Scientist: The target is a YidB family protein from Alphaproteobacteria. Its site is mostly helical, combining the N-terminal region with a stretch much later in the chain, and the binder is an 84-residue minibinder that meets it with two helices.

The target sequence is: MGIFDGLVGNVLAALQGQQGEGVQPDALGQALNGALANTQFGSLEGVLSQLQSSGLGAQVASWLGQGNNLPISADQLREALGNEELQKLGTQLGIPMDQVSDILAKVLPPTVDQLSPNGTLAPPAGPTPG

The starting binder is: SNAEREKANKEYREEIERLENLIRLAKRIKKELVKAIEDKIKYGNLSEEEKDRLETRKANLIVAYFGIIQQLKDEIKTLESMIQ

Backbone model:
């Protein structure tokens, strides 16, 4: 079955890994970007820009930089991102809007940290080499 | 030929069905894992640190399973576009 069997195998391995192990940071980043693509923010980068504009720049800088990540609260996320966009995410994730802000508070700092080893979000995928 | 087209279409439809079954499985596993974590938090007599780790694990699982399901849905859309 060619490439379609490879996709099935990769999905099964990911499901098995998430049953018994922690989730890989790149998978979380891709999932978050996918969910955010359907919001006005468009991506993790868009969410970080919104947080900076909302007075949470210190938190964002701590996640992008070396050292300890400053926490962010569910209330800070709700105020910065707005209920309409959080409700869109809740519908996509299959959870109440209030749980979305809790989830983001837990997932964003370490995911951004892991995706920004050089101080910028995600290694520049830029033009692919070649 | 019409026979080659119909064979290809059948293979695409069979793969779509396989992916739909994987989506159902992923949704079930996600529900079961989240429920198990929530039960440990509620009934497990855990320290605050242990509860925080479990809340983080729950959050990671919810986001990761959304990503897996979305990838499967995107592949289904691709296969649907190939059916002639």
């Amino acid at each position: 079955m060619g490439i379609f069997d490879g996709l099935v195998g990769n999905v099964l391995a990911a499901l098995q890994g998430q049953q018994g192990e922690g989730v890989q940071p790149d998978a979380l980043g891709q999932a978050l970007n996918g969910a955010l693509a359907n919001t006005q923010f468009g991506s993790l980068e868009g969410v970080l820009s919104q947080l900076q504009s909302s007075g949470l720049g210190a938190q964002v800088a701590s996640w992008l930089g070396q050292g300890n990540n400053l926490p962010i609260s569910a209330d800070q996320l709700r105020e910065a991102l707005g209920n309409e966009e959080l409700q869109k995410l809740g519908t996509q994730l299959g959870i109440p809007m209030d749980q979305v802000s809790d989830i983001l508070a837990k997932v964003l700092p370490p995911t951004v940290d892991q995706l920004s080893p050089n101080g910028t979000l995600a290694p520049p995928a830029g033009p692919t080499p070649g | 030929s019409n026979a080659e087209r119909e064979k290809a279409n059948k293979e695409y439809r069979e793969e779509i069905e396989r992916l739909e079954n994987l989506i159902r499985l992923a949704k079930r596993i996600k529900k079961e894992l989240v429920k198990a974590i929530e039960d440990k938090i509620k009934y497990g007599n855990l320290s605050e640190e242990e509860k925080d780790r479990l809340e983080t694990r729950k959050a990671n699982l919810i986001v990761a399973y959304f990503g897996i399901i979305q990838q499967l849905k995107d592949e289904i859309k691709t296969l649907e576009s190939m059916i002639q």

How are the variants compared?

Colleague: Each is ranked against the baseline, meaning the best design so far. Structures and outcomes alike are computed rather than measured, with each substitution's effect inferred from how a model rates the predicted interface.

Scientist: Take the binder's alanine 26 to tyrosine, in helix 1. The alanine rests against target Leu15.

Colleague: Computed binding stays about the same, so the baseline stands. The tyrosine finds no steady partner, the pose shifts, and contacts elsewhere with target Phe4, Leu12 and Gln18 are lost. The binder may be moving to accommodate the ring.

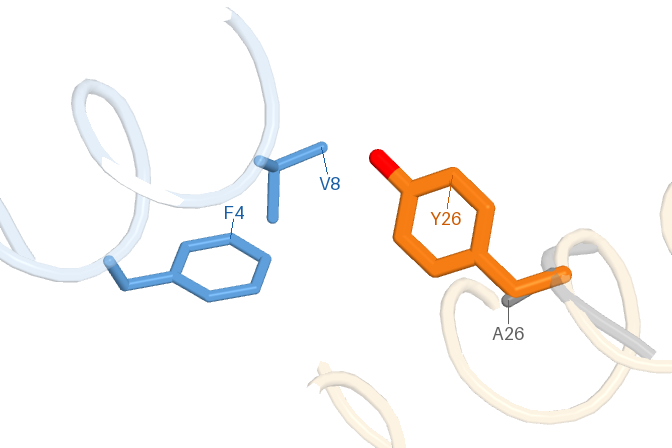
Alanine 26 to tyrosine, with the old binder laid onto the new pose, the old side chain gray, the new one orange, and target Phe4 and Val8 blue. Each close-up shows one of several predicted models, with close polar atoms joined by dashes; the text follows the consensus of the predictions, so the two can differ.

Scientist: What about glutamate 75 to leucine, in helix 2, where the glutamate lies against target Leu7?

Colleague: That leaves computed binding essentially level, and it is not kept. Leucine touches target Phe4 as well as Leu7, and binder Arg57 gains a salt bridge to target Glu21. Helix 1, however, gives up contacts with target Phe4 and Leu15, so gains and losses may cancel.

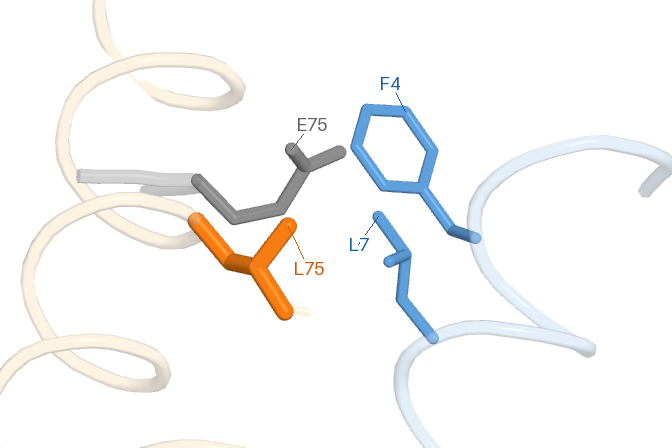
Glutamate 75 to leucine, with target Phe4 and Leu7.

Scientist: Binder Val63, in helix 2, meets target Leu28 and Leu32. How does valine 63 to phenylalanine fare?

Colleague: Computed binding goes down, and valine stays. The ring additionally reaches target Ala31, Leu93, Ile103 and Val107, but binder Ala59 loses target Lys106 and binder Asn60 loses target Leu28. Its bulk probably disturbs the fit of its neighbors.

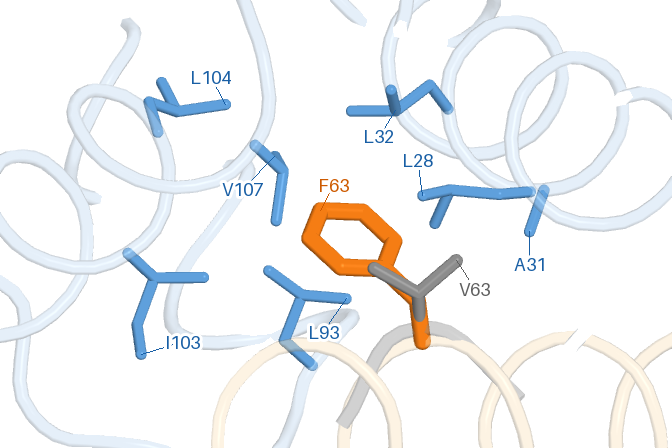
Valine 63 to phenylalanine, with the old binder laid onto the new pose, among target Leu28, Leu32, Leu93 and Ile103.

Scientist: And leucine 22 to alanine? That helix 1 leucine touches target Val8, Val11 and Leu12.

Colleague: There is no real change in computed binding, and leucine is retained. Alanine has no steady contact, while binder Leu61 picks up target Gly20. The contacts don't explain why losing that hydrophobic packing costs so little.

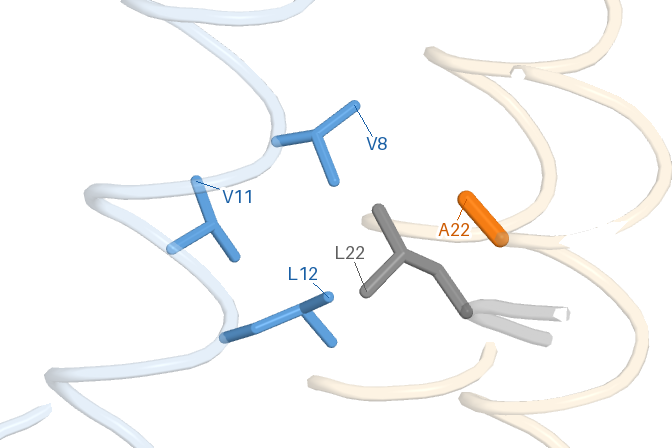
Leucine 22 to alanine, with target Val8, Val11 and Leu12.

Scientist: Back at the valine facing target Leu28 and Leu32, what does valine 63 to histidine do?

Colleague: Computed binding goes down sharply, so it is dropped. The binder cannot be placed reliably, leaving no new contacts to read. Histidine is both larger than valine and polar, likely a poor match for this hydrophobic patch.

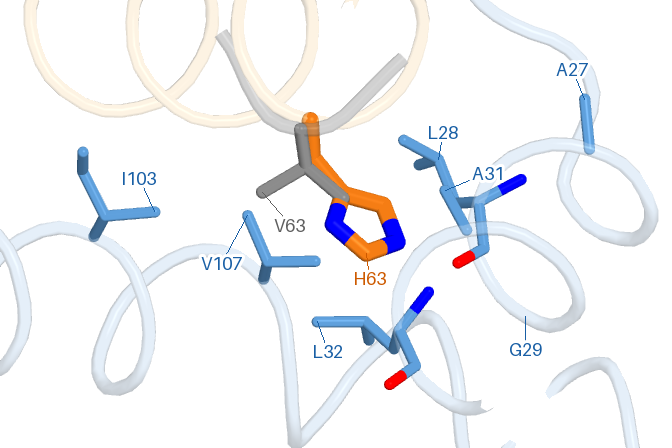
Valine 63 to histidine, laid onto the earlier design's pose, near target Leu28, Ala31, Leu32 and Ile103.

Scientist: Suppose we change glutamate 75 to tryptophan, again replacing the side chain on target Leu7.

Colleague: Computed binding holds roughly steady, and the baseline is unchanged. Tryptophan simply touches the same target Leu7, so its large ring apparently adds little useful packing.

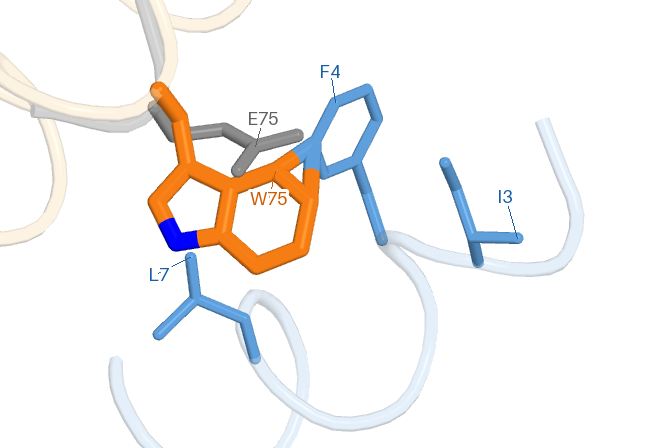
Glutamate 75 to tryptophan, with target Ile3, Phe4 and Leu7.

Scientist: And glutamate 75 to alanine, at that same contact with target Leu7?

Colleague: Computed binding goes up, and this becomes the baseline. Alanine touches target Phe4 instead. Binder Tyr12 now meets target Ile3, and binder Glu15 gains contact with target Gly2 and a hydrogen bond to the Ile3 backbone, though binder Ile68 loses target Leu15. Leucine and tryptophan also remove the charge, without benefit, so small size is the likelier reason: it may let the target's N-terminus settle closer.

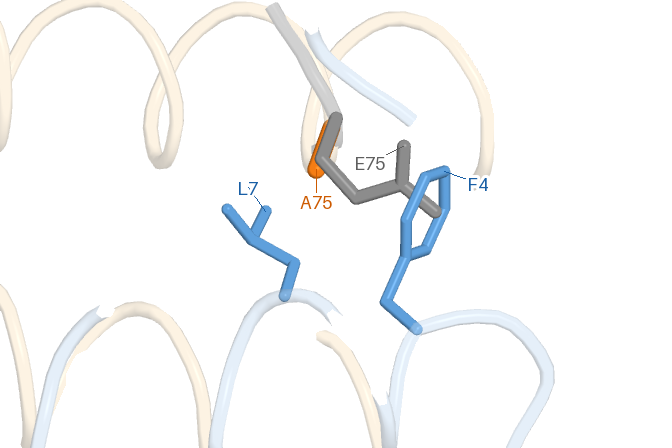
Glutamate 75 to alanine, with target Phe4 and Leu7.

Scientist: With binder Ala75 carried forward, the next step is alanine 26 to serine, at the contact with target Leu15.

Colleague: Computed binding hardly moves, and alanine stays. Serine only grazes target Val11 and Leu15. Since tyrosine is tolerated too, this position seems to contribute little.

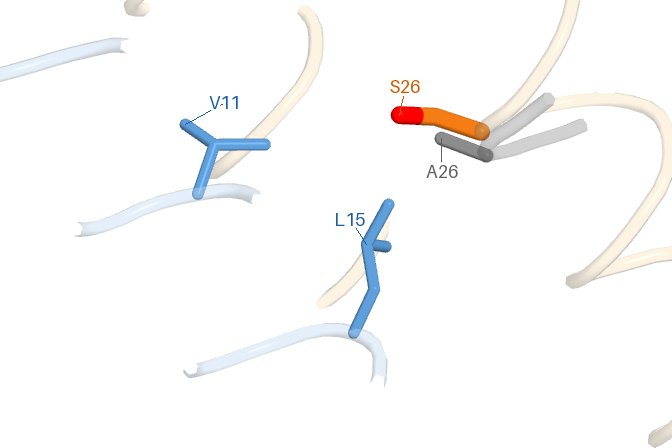
Alanine 26 to serine, with target Val11 and Leu15.

Scientist: What happens with leucine 19 to alanine? This helix 1 leucine lightly brushes target Phe4 and Val8.

Colleague: Here computed binding goes down, so leucine remains. Alanine makes no steady contact, and the recently gained links from binder Tyr12 and Glu15 to target Gly2 and Ile3 disappear. The leucine may support that arrangement indirectly, despite its slight contact.

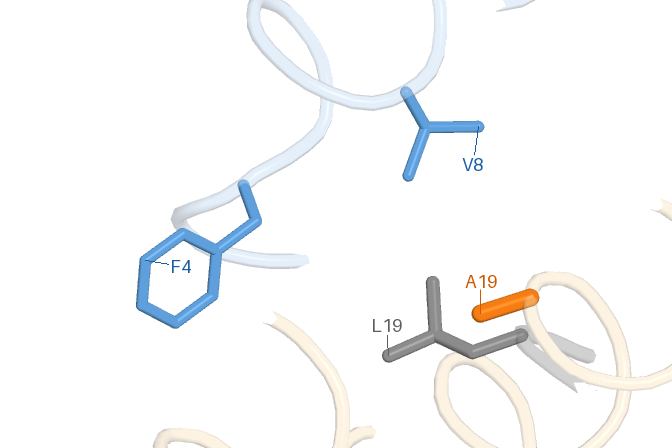
Leucine 19 to alanine, with target Phe4 and Val8.

Scientist: Farther along helix 1, binder Leu33 lies against target Gln19. What about leucine 33 to arginine?

Colleague: With arginine, computed binding goes up, and the substitution joins Ala75 in the binder's baseline. It keeps the contact with target Gln19 and hydrogen bonds to the backbone of target Leu15 and Gly17. Carbonyls at the end of a helix often lack partners, and arginine can donate to them where leucine cannot, which plausibly explains the gain.

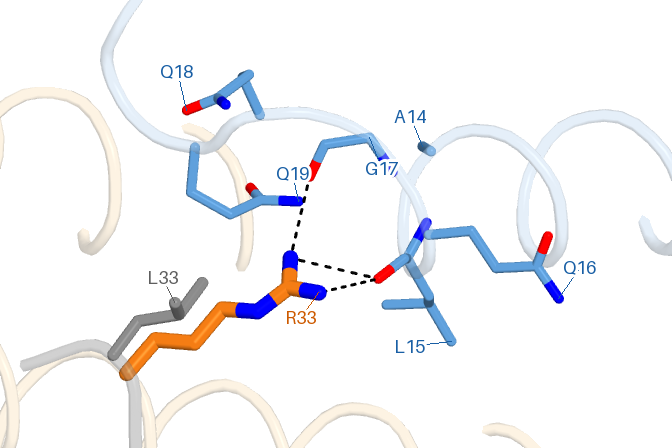
Leucine 33 to arginine, with target Leu15, Gly17 and Gln19.

Scientist: Next is alanine 59 to isoleucine, in helix 2. The alanine sits against target Ile103 and Lys106.

Colleague: Computed binding goes down a long way, and alanine is kept. No dependable pose emerges, so the reason is uncertain, but a branched side chain may not fit where a methyl group does.

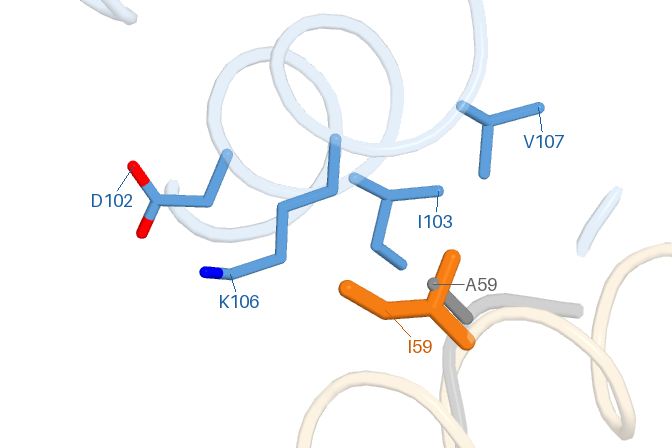
Alanine 59 to isoleucine, with target Ile103, Lys106 and Val107.

Scientist: How about glycine 67 to isoleucine? The glycine, also in helix 2, just grazes target Ala31.

Colleague: This step sends computed binding far down and is not adopted. Isoleucine touches target Leu28 and Ala31, and binder Arg18 gains target Val8. But binder Val63 loses target Leu32, and binder Phe66 loses target Gly34. The added bulk may wedge the surfaces apart.

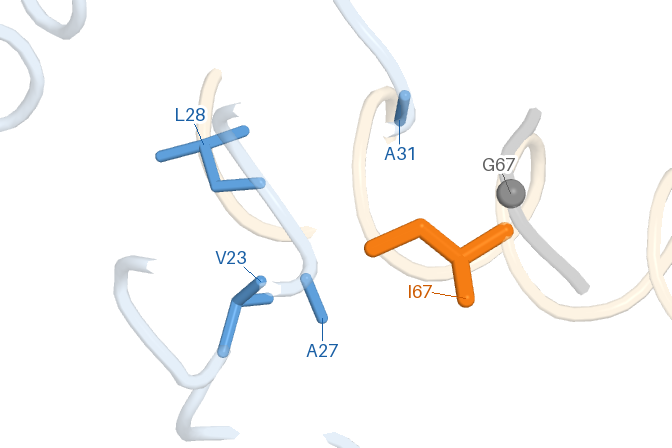
Glycine 67 to isoleucine, with target Val23, Ala27, Leu28 and Ala31.

Scientist: And glycine 67 to alanine, at the same light contact with target Ala31?

Colleague: Again computed binding goes down steeply, so glycine stays. The methyl group rests on target Ala31, and no lost contact explains the drop. Alanine normally favors a helix more than glycine does, so the two results together suggest that the target comes too close for a side chain.

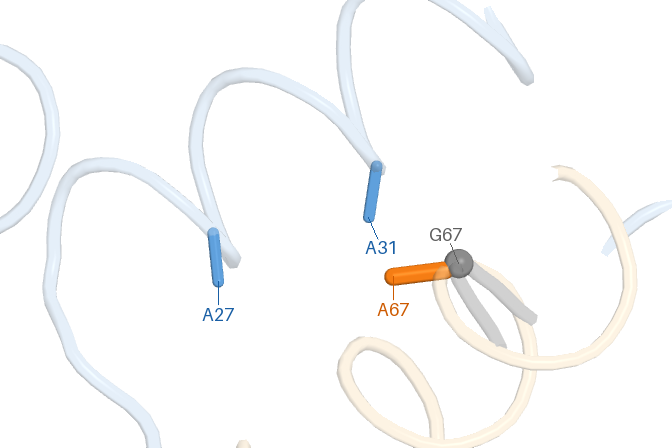
Glycine 67 to alanine, with target Ala27 and Ala31.

Scientist: Its neighbor, binder Phe66, spans target Ala31, Gly34, Ala35, Gln92 and Leu93. What follows from phenylalanine 66 to isoleucine?

Colleague: Computed binding goes down by a large margin, and the ring is retained. Isoleucine reaches only target Leu93, and binder Ile62 loses target Ile95. The flat ring apparently bridges two parts of the target that the shorter, branched side chain cannot.

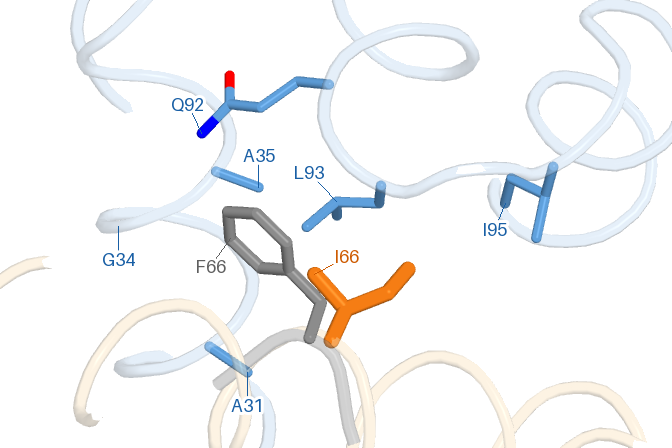
Phenylalanine 66 to isoleucine, with target Ala31, Gly34, Ala35, Gln92 and Leu93.

Scientist: Consider glutamate 15 to phenylalanine, in helix 1. The glutamate touches target Gly2, Ile3 and Phe4, hydrogen bonds to the backbone of the latter two, and lies near the like charge of target Asp5.

Colleague: Computed binding goes down heavily, so glutamate remains. Phenylalanine contacts target Met1, Phe4 and Val8, and binder Tyr12 and Leu79 also reach target Met1. But the backbone hydrogen bonds vanish, as do the salt bridge from binder Arg18 to target Asp5 and contacts with target Ile3 and Val11. Those polar bonds probably matter more than relieving the charge repulsion.

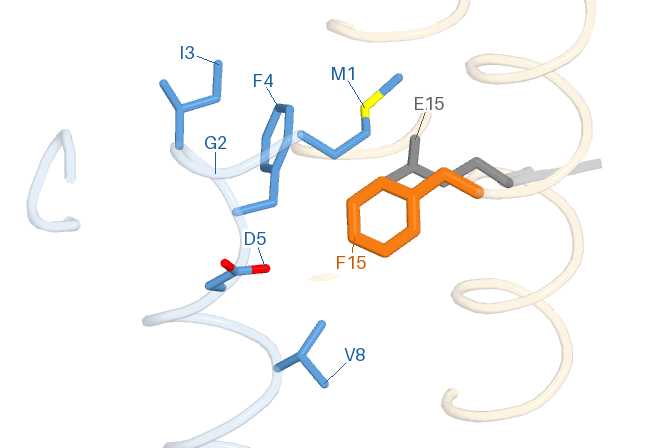
Glutamate 15 to phenylalanine, with target Met1 through Asp5 and Val8.

Scientist: Binder Leu79, late in helix 2, leans on target Phe4. What does leucine 79 to phenylalanine give?

Colleague: It takes computed binding down sharply and is set aside. The ring touches target Met1, Ile3 and Phe4, and binder Arg18 gains target Val8. Yet binder Glu15 loses target Gly2 and its hydrogen bonds to the target backbone. The larger side chain may draw the N-terminus out of position, breaking the same bonds as the previous step.

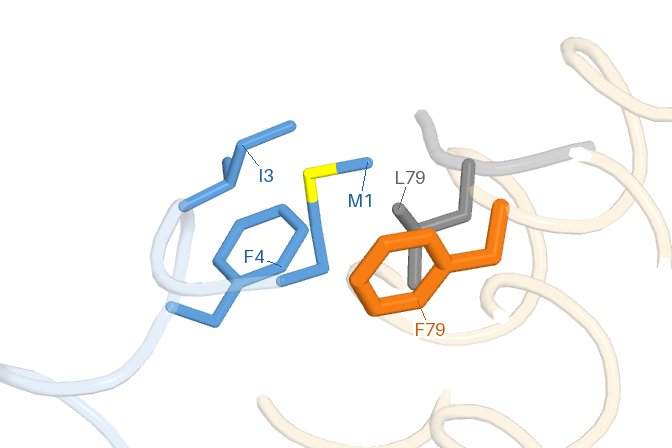
Leucine 79 to phenylalanine, with target Met1, Ile3 and Phe4.

Scientist: What about valine 63 to phenylalanine on the current baseline? The valine still meets target Leu28 and Leu32.

Colleague: Computed binding goes down here too, and valine stays. The ring adds target Ala31, Leu93 and Ile103, and some contacts form elsewhere, but binder Ala59 again loses target Lys106, and binder Glu15 no longer rests on target Phe4. Crowding seems to outweigh the extra contact in both backgrounds.

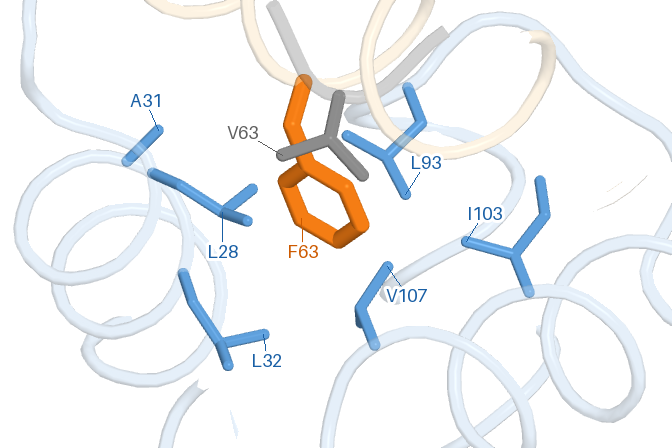
Valine 63 to phenylalanine, with target Leu28, Ala31, Leu32, Leu93 and Ile103.

Scientist: And alanine 59 to valine, where the alanine meets target Ile103 and Lys106?

Colleague: Computed binding goes far down, leaving the baseline as it is. Valine keeps only target Ile103, and binder Ile62 loses its own contact with that residue. As with isoleucine, the space seems too tight for branching, and both residues also suit a helix less well than alanine.

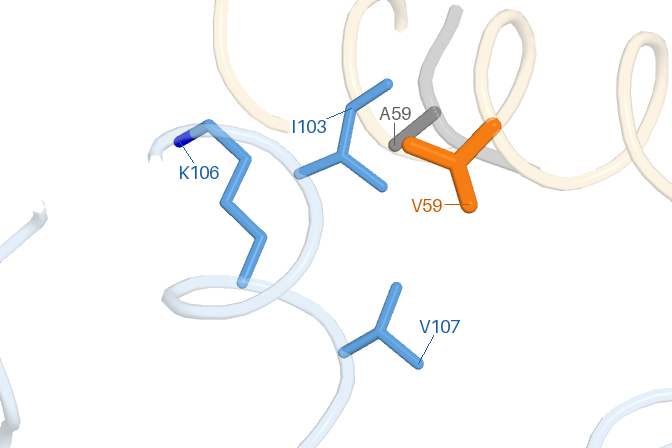
Alanine 59 to valine, with target Ile103, Lys106 and Val107.

Scientist: Which design ranks highest overall?

Colleague: The one combining glutamate 75 to alanine with leucine 33 to arginine. Its computed binding is far above that of the start, and its interface is predicted with confidence.

Its sequence is: SNAEREKANKEYREEIERLENLIRLAKRIKKERVKAIEDKIKYGNLSEEEKDRLETRKANLIVAYFGIIQQLKDAIKTLESMIQ

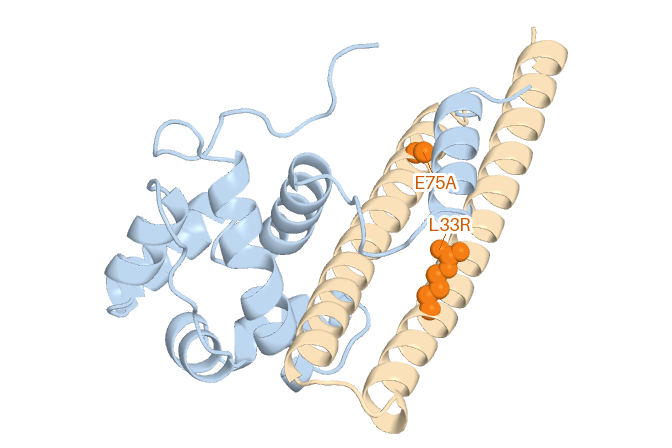
The whole final complex, with the target pale blue, the binder pale orange, and binder Arg33 and Ala75 as orange spheres.

Scientist: So what does this target want from a binder?

Colleague: The predictions favor a close hydrophobic fit along binder helix 2: alanine at 59 against target Ile103 and Lys106, valine at 63 against target Leu28 and Leu32, phenylalanine at 66 reaching from target Ala31 to Leu93, and glycine at 67.

At the target's N-terminus, they favor binder Glu15 bonding to the backbone, with leucines at 19 and 79 and a small alanine at 75. At binder position 33, they prefer arginine, which can donate hydrogen bonds to the backbone of target Leu15 and Gly17. Binder positions 22 and 26 tolerate the substitutions tried.

They argue against adding bulk at binder positions 59, 63, 67 or 79, trimming 19 or 66, or trading the backbone hydrogen bonds of 15 for more hydrophobic contact.